The starting design was a 76-residue minibinder of three helices, modelled against an Immunity protein 35 domain-containing protein from Burkholderiales. Structures and outcomes alike were computed, so every effect on binding is a prediction.

Target sequence: MTTQHTADEAVQAYLRRLEQAMDNFGSALPVNANRPPHQLAITSIDEHDFGWVYFYDSAEYVKTGDFLHSLAGNAPVIVDRTTCKLYSCGTAHPVEYYVEEFRKGVRRPL

Starting binder sequence: NEEEEIVKKLLKLVYKRFEKIEKKTKNETVKAQFKKNKKKIKKILKENFDARHMFRLLPSFLRFAKDIEREEKREQ

Predicted starting complex, target first:
């Protein structure tokens, strides 16, 4: 059984990978010289019988409330309590839709 | 400067991609999200944000469009 502490660690590792992908985008271009790295923060966690749903956004948006720093496409992440596997929700529907897809076993792990 | 013009061109291409998705989708949640993000892109272009800020936002926009296209294709 996965604890929430273990789930937090798994999600943070996933967010670190997203930050790296964002930082790698155009990294050789002069416009990106000395830019601060992207930072993502967990904004809320919903607990369910199957595990947890983690929401996240840019740390700058969390700190400042400036909508221009908010992410597009920051789909929530489901953590399975029994396996600790992560599943990405989509953004085309409310999160409840993707929770149902997870319960039906139709989503693939990250 | 030259880098700003390149990044502005990229943002305008993203805007056009968002318009295409918005017009094609039957999903009202998706339509609303693209309308919101199109407004964000317009504001960035109008206010002439520096190239670093404009470029920093591109991965988020591209990931958003890719995720939506993938999800809608899967549901067909």
């Amino acid at each position: 059984m996965t604890t929430q502490h273990t789930a937090d660690e798994a999600v943070q590792a996933y967010l670190r990978r997203l930050e790296q992908a964002m930082d790698n985008f155009g990294s050789a271009l002069p416009v990106n010289a000395n830019r601060p790295p992207h930072q993502l923060a967990i904004t809320s966690i919903d607990e369910h019988d199957f595990g947890w749903v983690y929401f996240y956004d840019s740390a700058e948006y969390v700190k400042t409330g400036d909508f221009l720093h908010s992410l597009a496409g920051n789909a929530p992440v489901i953590v399975d309590r029994t396996t600790c596997k992560l599943y990405s929700c989509g953004t085309a529907h409310p999160v409840e839709y993707y929770v149902e897809e997870f319960r039906k076993g139709v989503r693939r792990p990250l | 400067n030259e880098e700003e013009e390149i990044v502005k061109k990229l943002l305008k291409l993203v805007y056009k991609r968002f318009e295409k998705i918005e017009k094609k989708t039957k999903n009202e949640t998706v339509k609303a999200q693209f309308k919101k993000n199109k407004k964000k892109i317009k504001k960035i272009l109008k206010e002439n944000f520096d190239a670093r800020h404009m470029f920093r936002l591109l991965p988020s926009f591209l990931r958003f469009a890719k995720d939506i296209e993938r999800e809608e294709k899967r549901e067909q």

The binder's third helix made most of the interface. Its Phe55, Leu58, Pro59 and Leu62 gathered around target Phe25, its Arg56 hydrogen-bonded to the backbone of target Pro36 and Pro37, and its far end reached target Glu101 and Arg107. The second helix lay along target Phe67, Leu68, Thr91 and Ala92, while the first met target Pro30 and Val31. A script chose the changes, making each mutant from the running best, initially this design.

Gln33 to Ser, in the binder's second helix, was predicted to be tolerated. Glutamine had hydrogen-bonded to the backbone of target Thr91, whereas the shorter serine made no lasting contact. That bond appeared dispensable, but removing it brought no gain, and the starting design was kept.

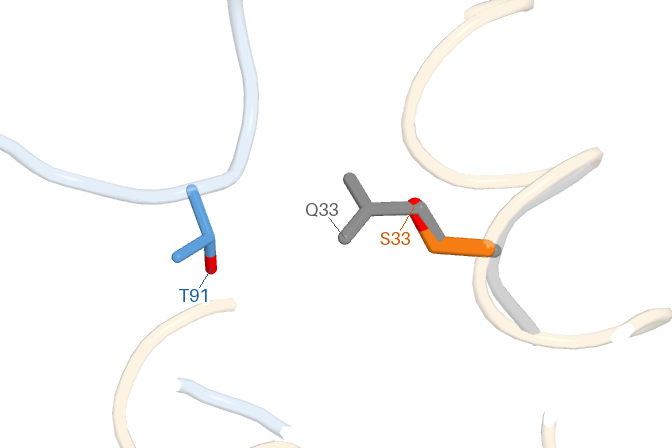
Gln33 to Ser beside target Thr91, with the old side chain gray, the new one orange and target residues blue. Only one of the repeated predictions is pictured each time, with dashes for its possible hydrogen bonds; the text follows the consensus of the predictions, so the two can differ.

Changing Asn37 to Gln, in the same helix, was predicted to be advantageous. Asparagine had only grazed target Ala72, while glutamine rested against it. The extra methylene probably let the side chain span a small gap while remaining polar. This mutant became the running best.

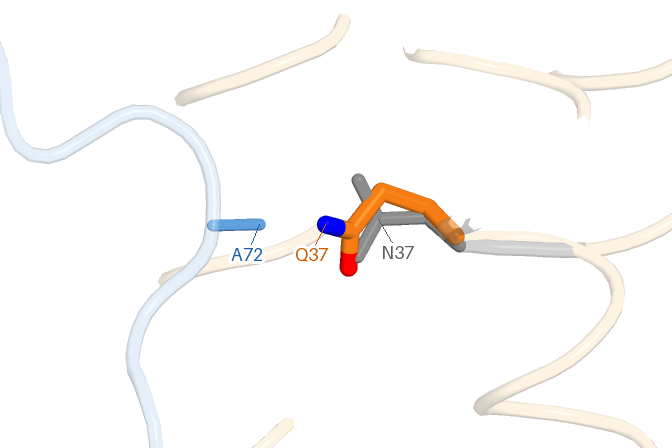
Asn37 to Gln beside target Ala72.

With Leu57 to Gln, in the third helix, computed binding went up. Leucine had brushed target Leu68 and Ser70, and glutamine merely brushed Leu68, so the contacts did not explain the gain. A polar group may better suit this loosely contacting position. Gln57 joined Gln37 in the running best.

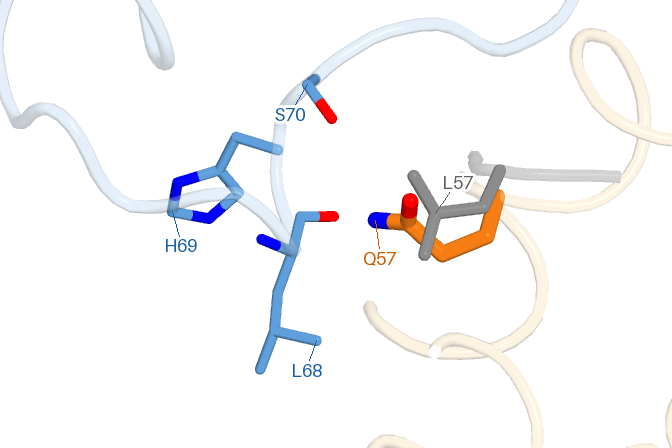
Leu57 to Gln near target Leu68, His69 and Ser70.

Phe49 to Leu, in the loop before the third helix, left computed binding about level. The aromatic ring had leaned on target Leu68, a contact the smaller leucine did not maintain. The ring seemed to contribute little there, though Phe49 was retained.

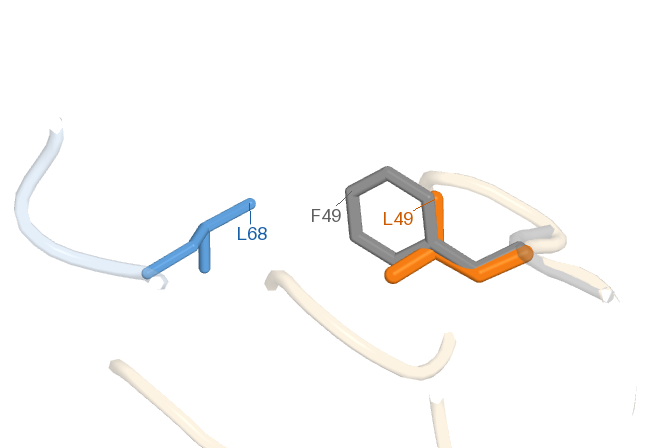
Phe49 to Leu beside target Leu68.

Thr29 to Tyr in the second helix, together with His53 to Phe in the third, was expected to enhance affinity. Threonine had scarcely reached target Ala92 and His93, but tyrosine lay against both and against Pro94, residues well suited to a flat aromatic ring. Position 53 only skimmed target His69 before and after. The contacts pointed toward tyrosine, but neither change was tested alone. Both entered the running best.

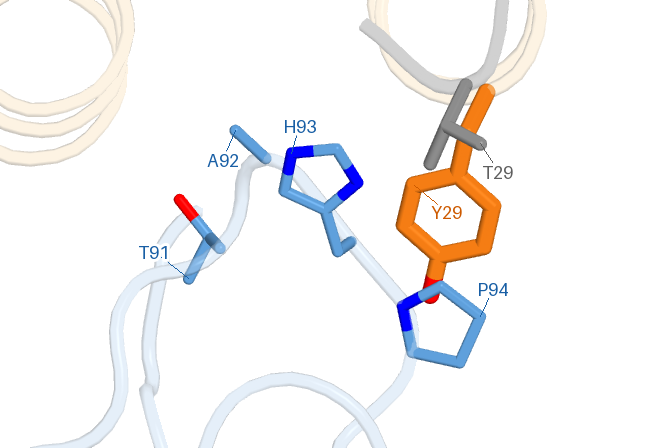
Thr29 to Tyr beside target Thr91, Ala92, His93 and Pro94.

Combining Arg56 to Met with Phe61 to Tyr, both in the third helix, was predicted to be damaging. Methionine stayed against target His38 but could not replace arginine's hydrogen bonds to the Pro36 and Pro37 backbone. The main-chain bond to His38 also disappeared, as did binder Arg52's bond to target Ala33. Tyr61 sat closer against target Ala72 than phenylalanine had. The lost polar network was a plausible cause, although the pairing left this unproven, and the mutant was discarded.

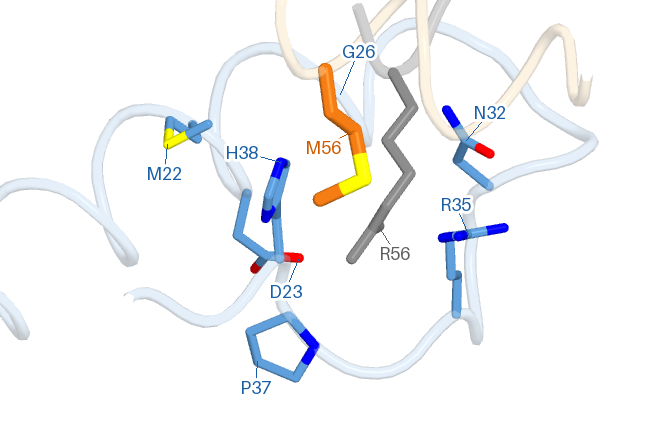
Arg56 to Met among target residues including Asn32, Arg35, Pro37 and His38.

Ala51 to Thr, early in the third helix, made little difference to computed binding. The larger side chain firmed up a marginal contact with target Val31, and binder Lys40 gained a bond to the target Leu68 backbone. Binder Phe55 and Arg56, however, lost their contacts with target Gly26 and Pro37, respectively, perhaps offsetting those gains. Ala51 stayed.

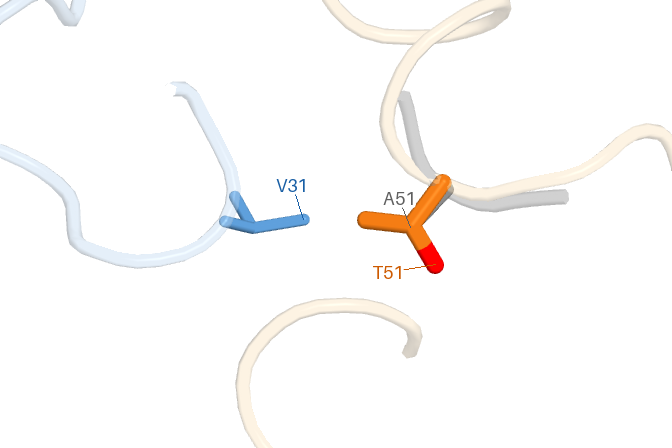
Ala51 to Thr beside target Val31.

The pair Glu47 to Lys, in the second helix, and Arg74 to His, near the C terminus, was predicted to be tolerated. Lysine reached target Leu68, which glutamate had not. Histidine gave up arginine's salt bridge to target Glu101 but also escaped the nearby positive charge of target Arg107, so attraction and repulsion may have been removed together. Binder Glu71 took up a bond to target Thr91 as binder Asp67 lost its own. Neither change was kept.

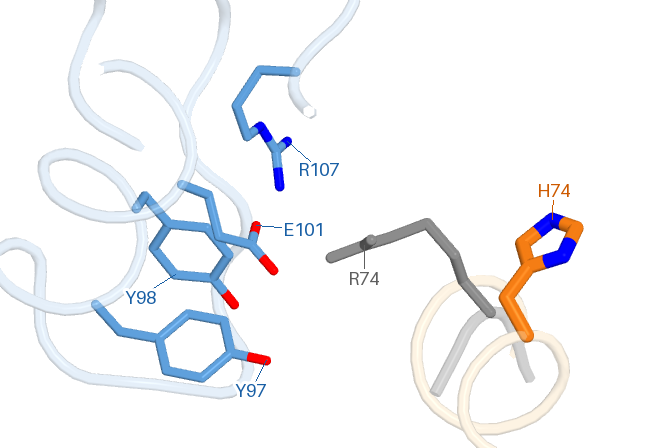
Arg74 to His near target Tyr97, Tyr98, Glu101 and Arg107.

Glu3 to Gln in the first helix and Phe64 to Leu in the third were together expected to leave affinity much the same. Glutamine preserved both the contact with target Val31 and the hydrogen bond to its backbone, which needs no charge. Leucine covered target Ala72 and Gly73 as phenylalanine had. Both replacements seemed to do the old job, and the running best stood.

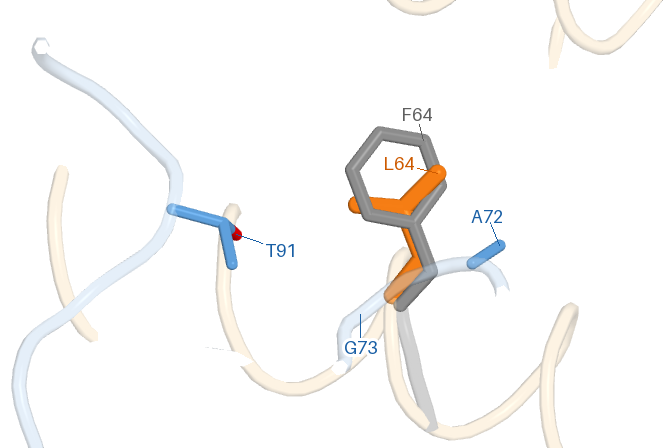
Phe64 to Leu beside target Ala72, Gly73 and Thr91.

When Arg56 to Lys was paired with Leu58 to His, both in the third helix, computed binding went down sharply. Lysine kept the positive charge but none of arginine's hydrogen bonds, only grazing target Arg35 and His38. The more polar histidine lost leucine's contact with target Phe25, and binder Arg52 again let go of target Ala33. A polar anchor and a hydrophobic contact were thus removed at once, and either could have driven the loss. The mutant was rejected.

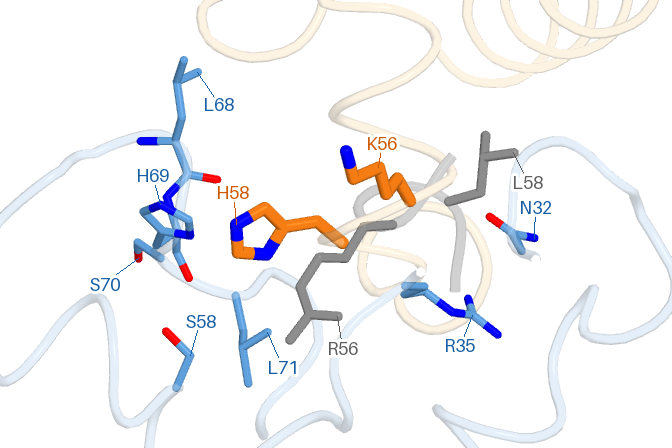
Arg56 to Lys and Leu58 to His, with target residues including Asn32, Arg35, Leu68 and Ser70.

Lys43 to Leu in the second helix, with Ala51 to Val in the third, had no clear effect on computed binding. Leucine lay against target Leu68 just as lysine had, and valine made fuller contact with target Val31 than alanine. As with Thr51, binder Arg56 lost its bond to target Pro37, hinting that a branched residue at 51 nudges its neighbours. The pair was not adopted.

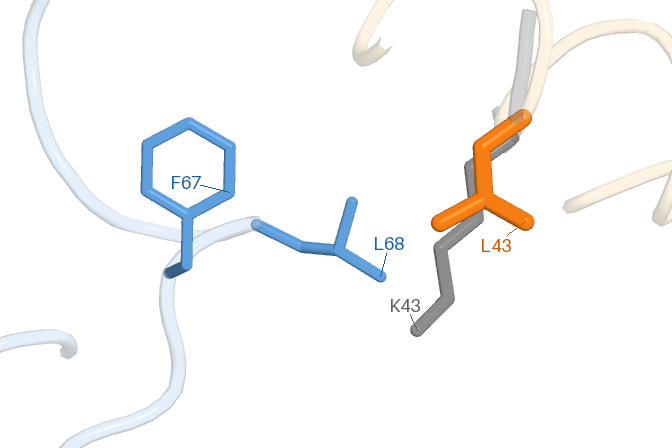
Lys43 to Leu beside target Phe67 and Leu68.

Asn27 to Tyr, in the loop before the second helix, and Arg74 to Asp, in the third helix, were jointly predicted to be tolerated. Position 27 traded a hydrogen bond to the target Ala92 backbone for contact with His93. Aspartate engaged neither target Glu101 nor Arg107, so reversing the charge produced no new salt bridge. Binder Glu71 gained bonds to the target Thr91 and Ala92 backbone, possibly compensating as binder Asp67 released Thr91. The running best was unchanged.

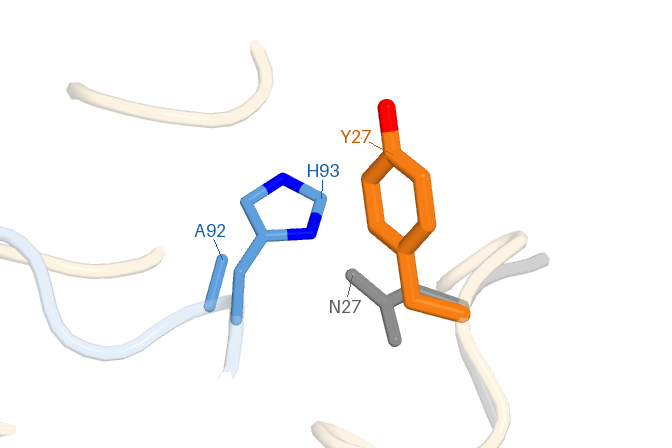
Asn27 to Tyr beside target Ala92 and His93.

Computed binding held roughly steady after Asp67 to His and Arg74 to Lys, both in the third helix. Aspartate's hydrogen bonds to target Thr91 vanished, as did arginine's salt bridge to target Glu101, and neither replacement made a lasting contact. Binder Glu71 left target Arg107 and Glu101 and bonded to the Thr91 backbone instead. This charged end of the interface appeared able to rearrange at little cost. Both changes were set aside.

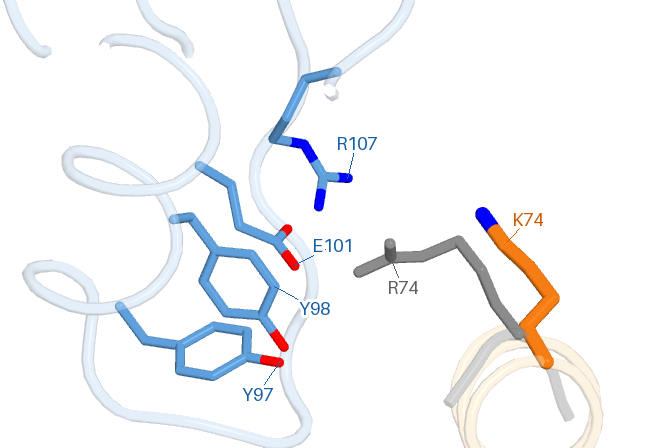
Arg74 to Lys near target Tyr97, Tyr98, Glu101 and Arg107.

Lys40 to Glu in the second helix, with Asp67 to Glu in the third, was expected to reduce affinity greatly. Lysine had rested on target Phe67 and Leu68 and hydrogen-bonded to the backbone of Phe67 and Ser70. Glutamate cannot donate to backbone carbonyls, and it kept none of this. Binder Gln37, Lys43 and Phe49 lost their contacts too. Glu67 dropped the bonds to target Thr91, but earlier mutants had tolerated that loss, making position 40 the likelier, though not isolated, cause. The pair was rejected.

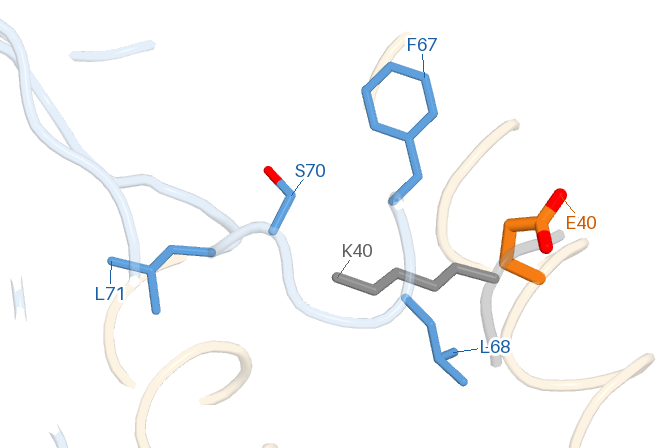
Lys40 to Glu near target Phe67, Leu68, Ser70 and Leu71.

Glu3 to Val, in the first helix, was predicted to be tolerated. Valine stayed against target Val31 but could not hydrogen-bond to its backbone. Binder Phe55 also lost touch with Val31, and binder Arg56 lost its main-chain bond to target His38. These individual contacts seemed expendable, but with nothing gained, Glu3 remained.

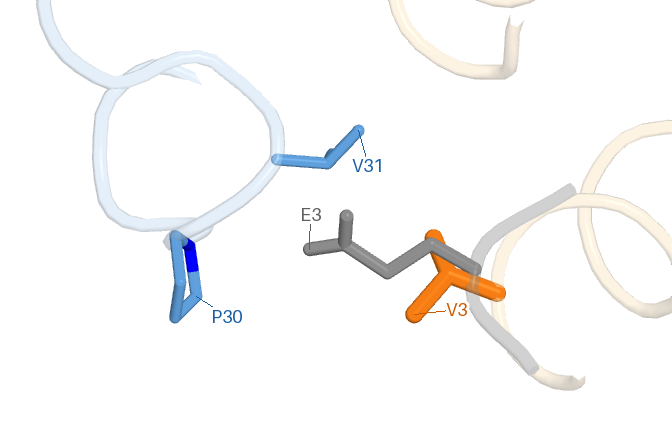
Glu3 to Val beside target Pro30 and Val31.

Arg52 to Ser with Phe64 to Tyr, both in the third helix, left expected affinity essentially unaltered. Serine gave up arginine's bond to the target Ala33 backbone and most of its contact with Arg35. Tyrosine still covered target Ala72 and Gly73 and extended to Thr91. Gains and losses may have balanced, or both may have been small. Neither change was carried forward.

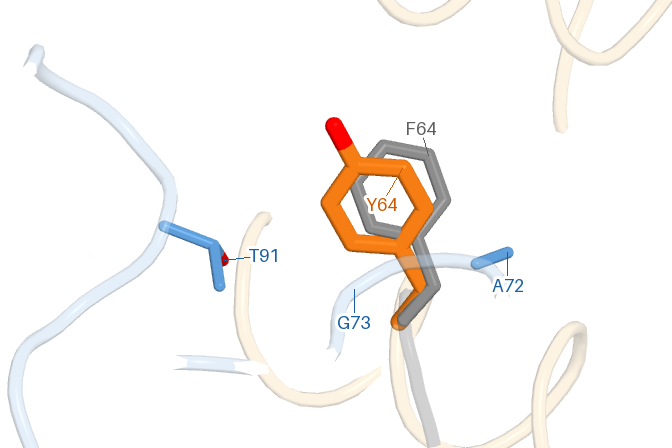
Phe64 to Tyr beside target Ala72, Gly73 and Thr91.

On its own, Phe64 to Met was predicted to be tolerated. The flexible side chain covered target Ala72 and Gly73, and binder Phe61 moved into contact with Ala72. Together with the leucine and tyrosine mutants, this suggested that the third helix needed no particular ring here to cover these small residues. Phe64 stayed.

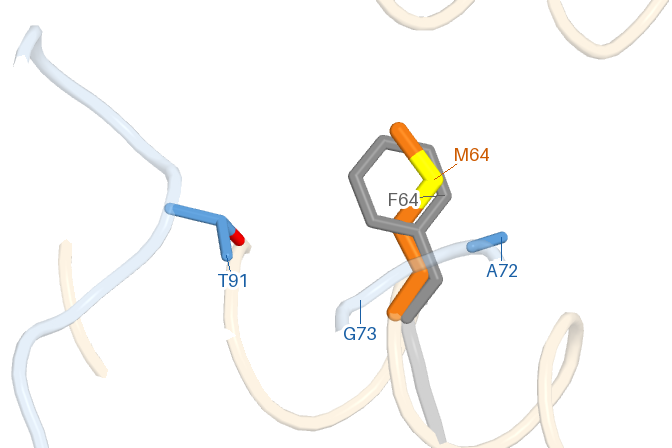
Phe64 to Met beside target Ala72, Gly73 and Thr91.

Ser60 to Met, midway along the third helix, sent computed binding down. Serine had hydrogen-bonded to the backbone of target Ala72, while methionine instead pressed against target Met22 and Leu71. The new hydrophobic contacts apparently failed to repay the lost bond or the added bulk, and Ser60 was retained.

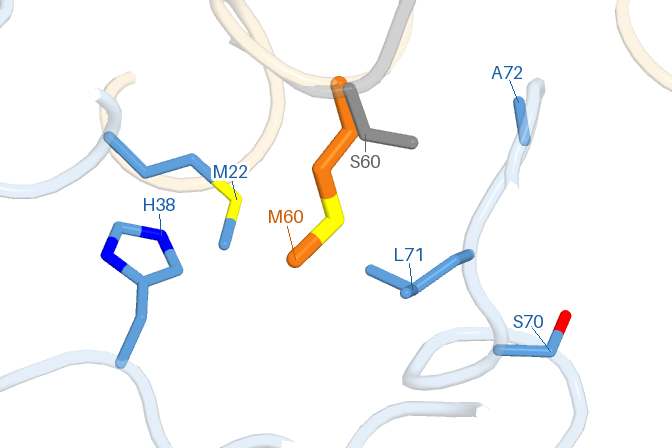
Ser60 to Met among target Met22, His38, Ser70, Leu71 and Ala72.

The best design overall therefore carried Thr29 to Tyr, Asn37 to Gln, His53 to Phe and Leu57 to Gln. It was predicted to bind far better than the start, with a confidently modelled interface.

Final binder sequence: NEEEEIVKKLLKLVYKRFEKIEKKTKNEYVKAQFKKQKKKIKKILKENFDARFMFRQLPSFLRFAKDIEREEKREQ

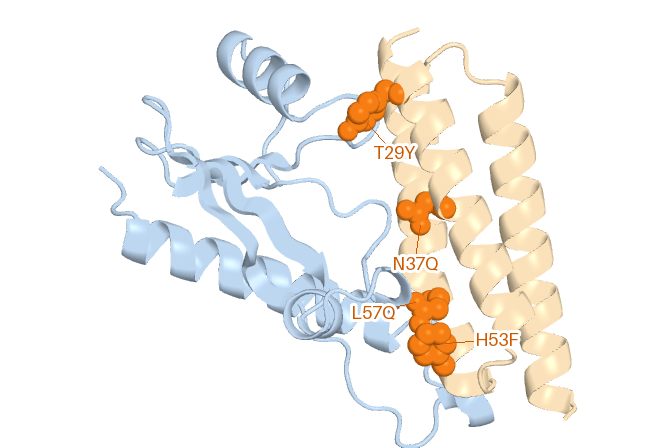
The final complex, with the target pale blue, the binder pale orange and side chains differing from the start as orange spheres.

For this target, the predictions favored a hydrophobic patch, binder Phe55, Leu58, Pro59 and Leu62, around target Phe25, flanked by side chains that hydrogen-bond to the target's backbone. These were binder Lys40 at target Phe67 and Ser70, Arg56 at target Pro36 and Pro37, and the small Ser60 at target Ala72. Of these binder positions, only 60 was changed alone, and 55, 59 and 62 were never varied. The predictions also favored glutamine at binder positions 37 and 57, and Tyr29, over target Ala92 to Pro94, in combination with Phe53. Position 64 accepted several large, mostly nonpolar side chains, while positions 3, 51 and 74 were permissive. They argued against bulk at 60 and, on the evidence of paired changes, against an acid at 40, histidine at 58, or replacing Arg56, even with another positive residue.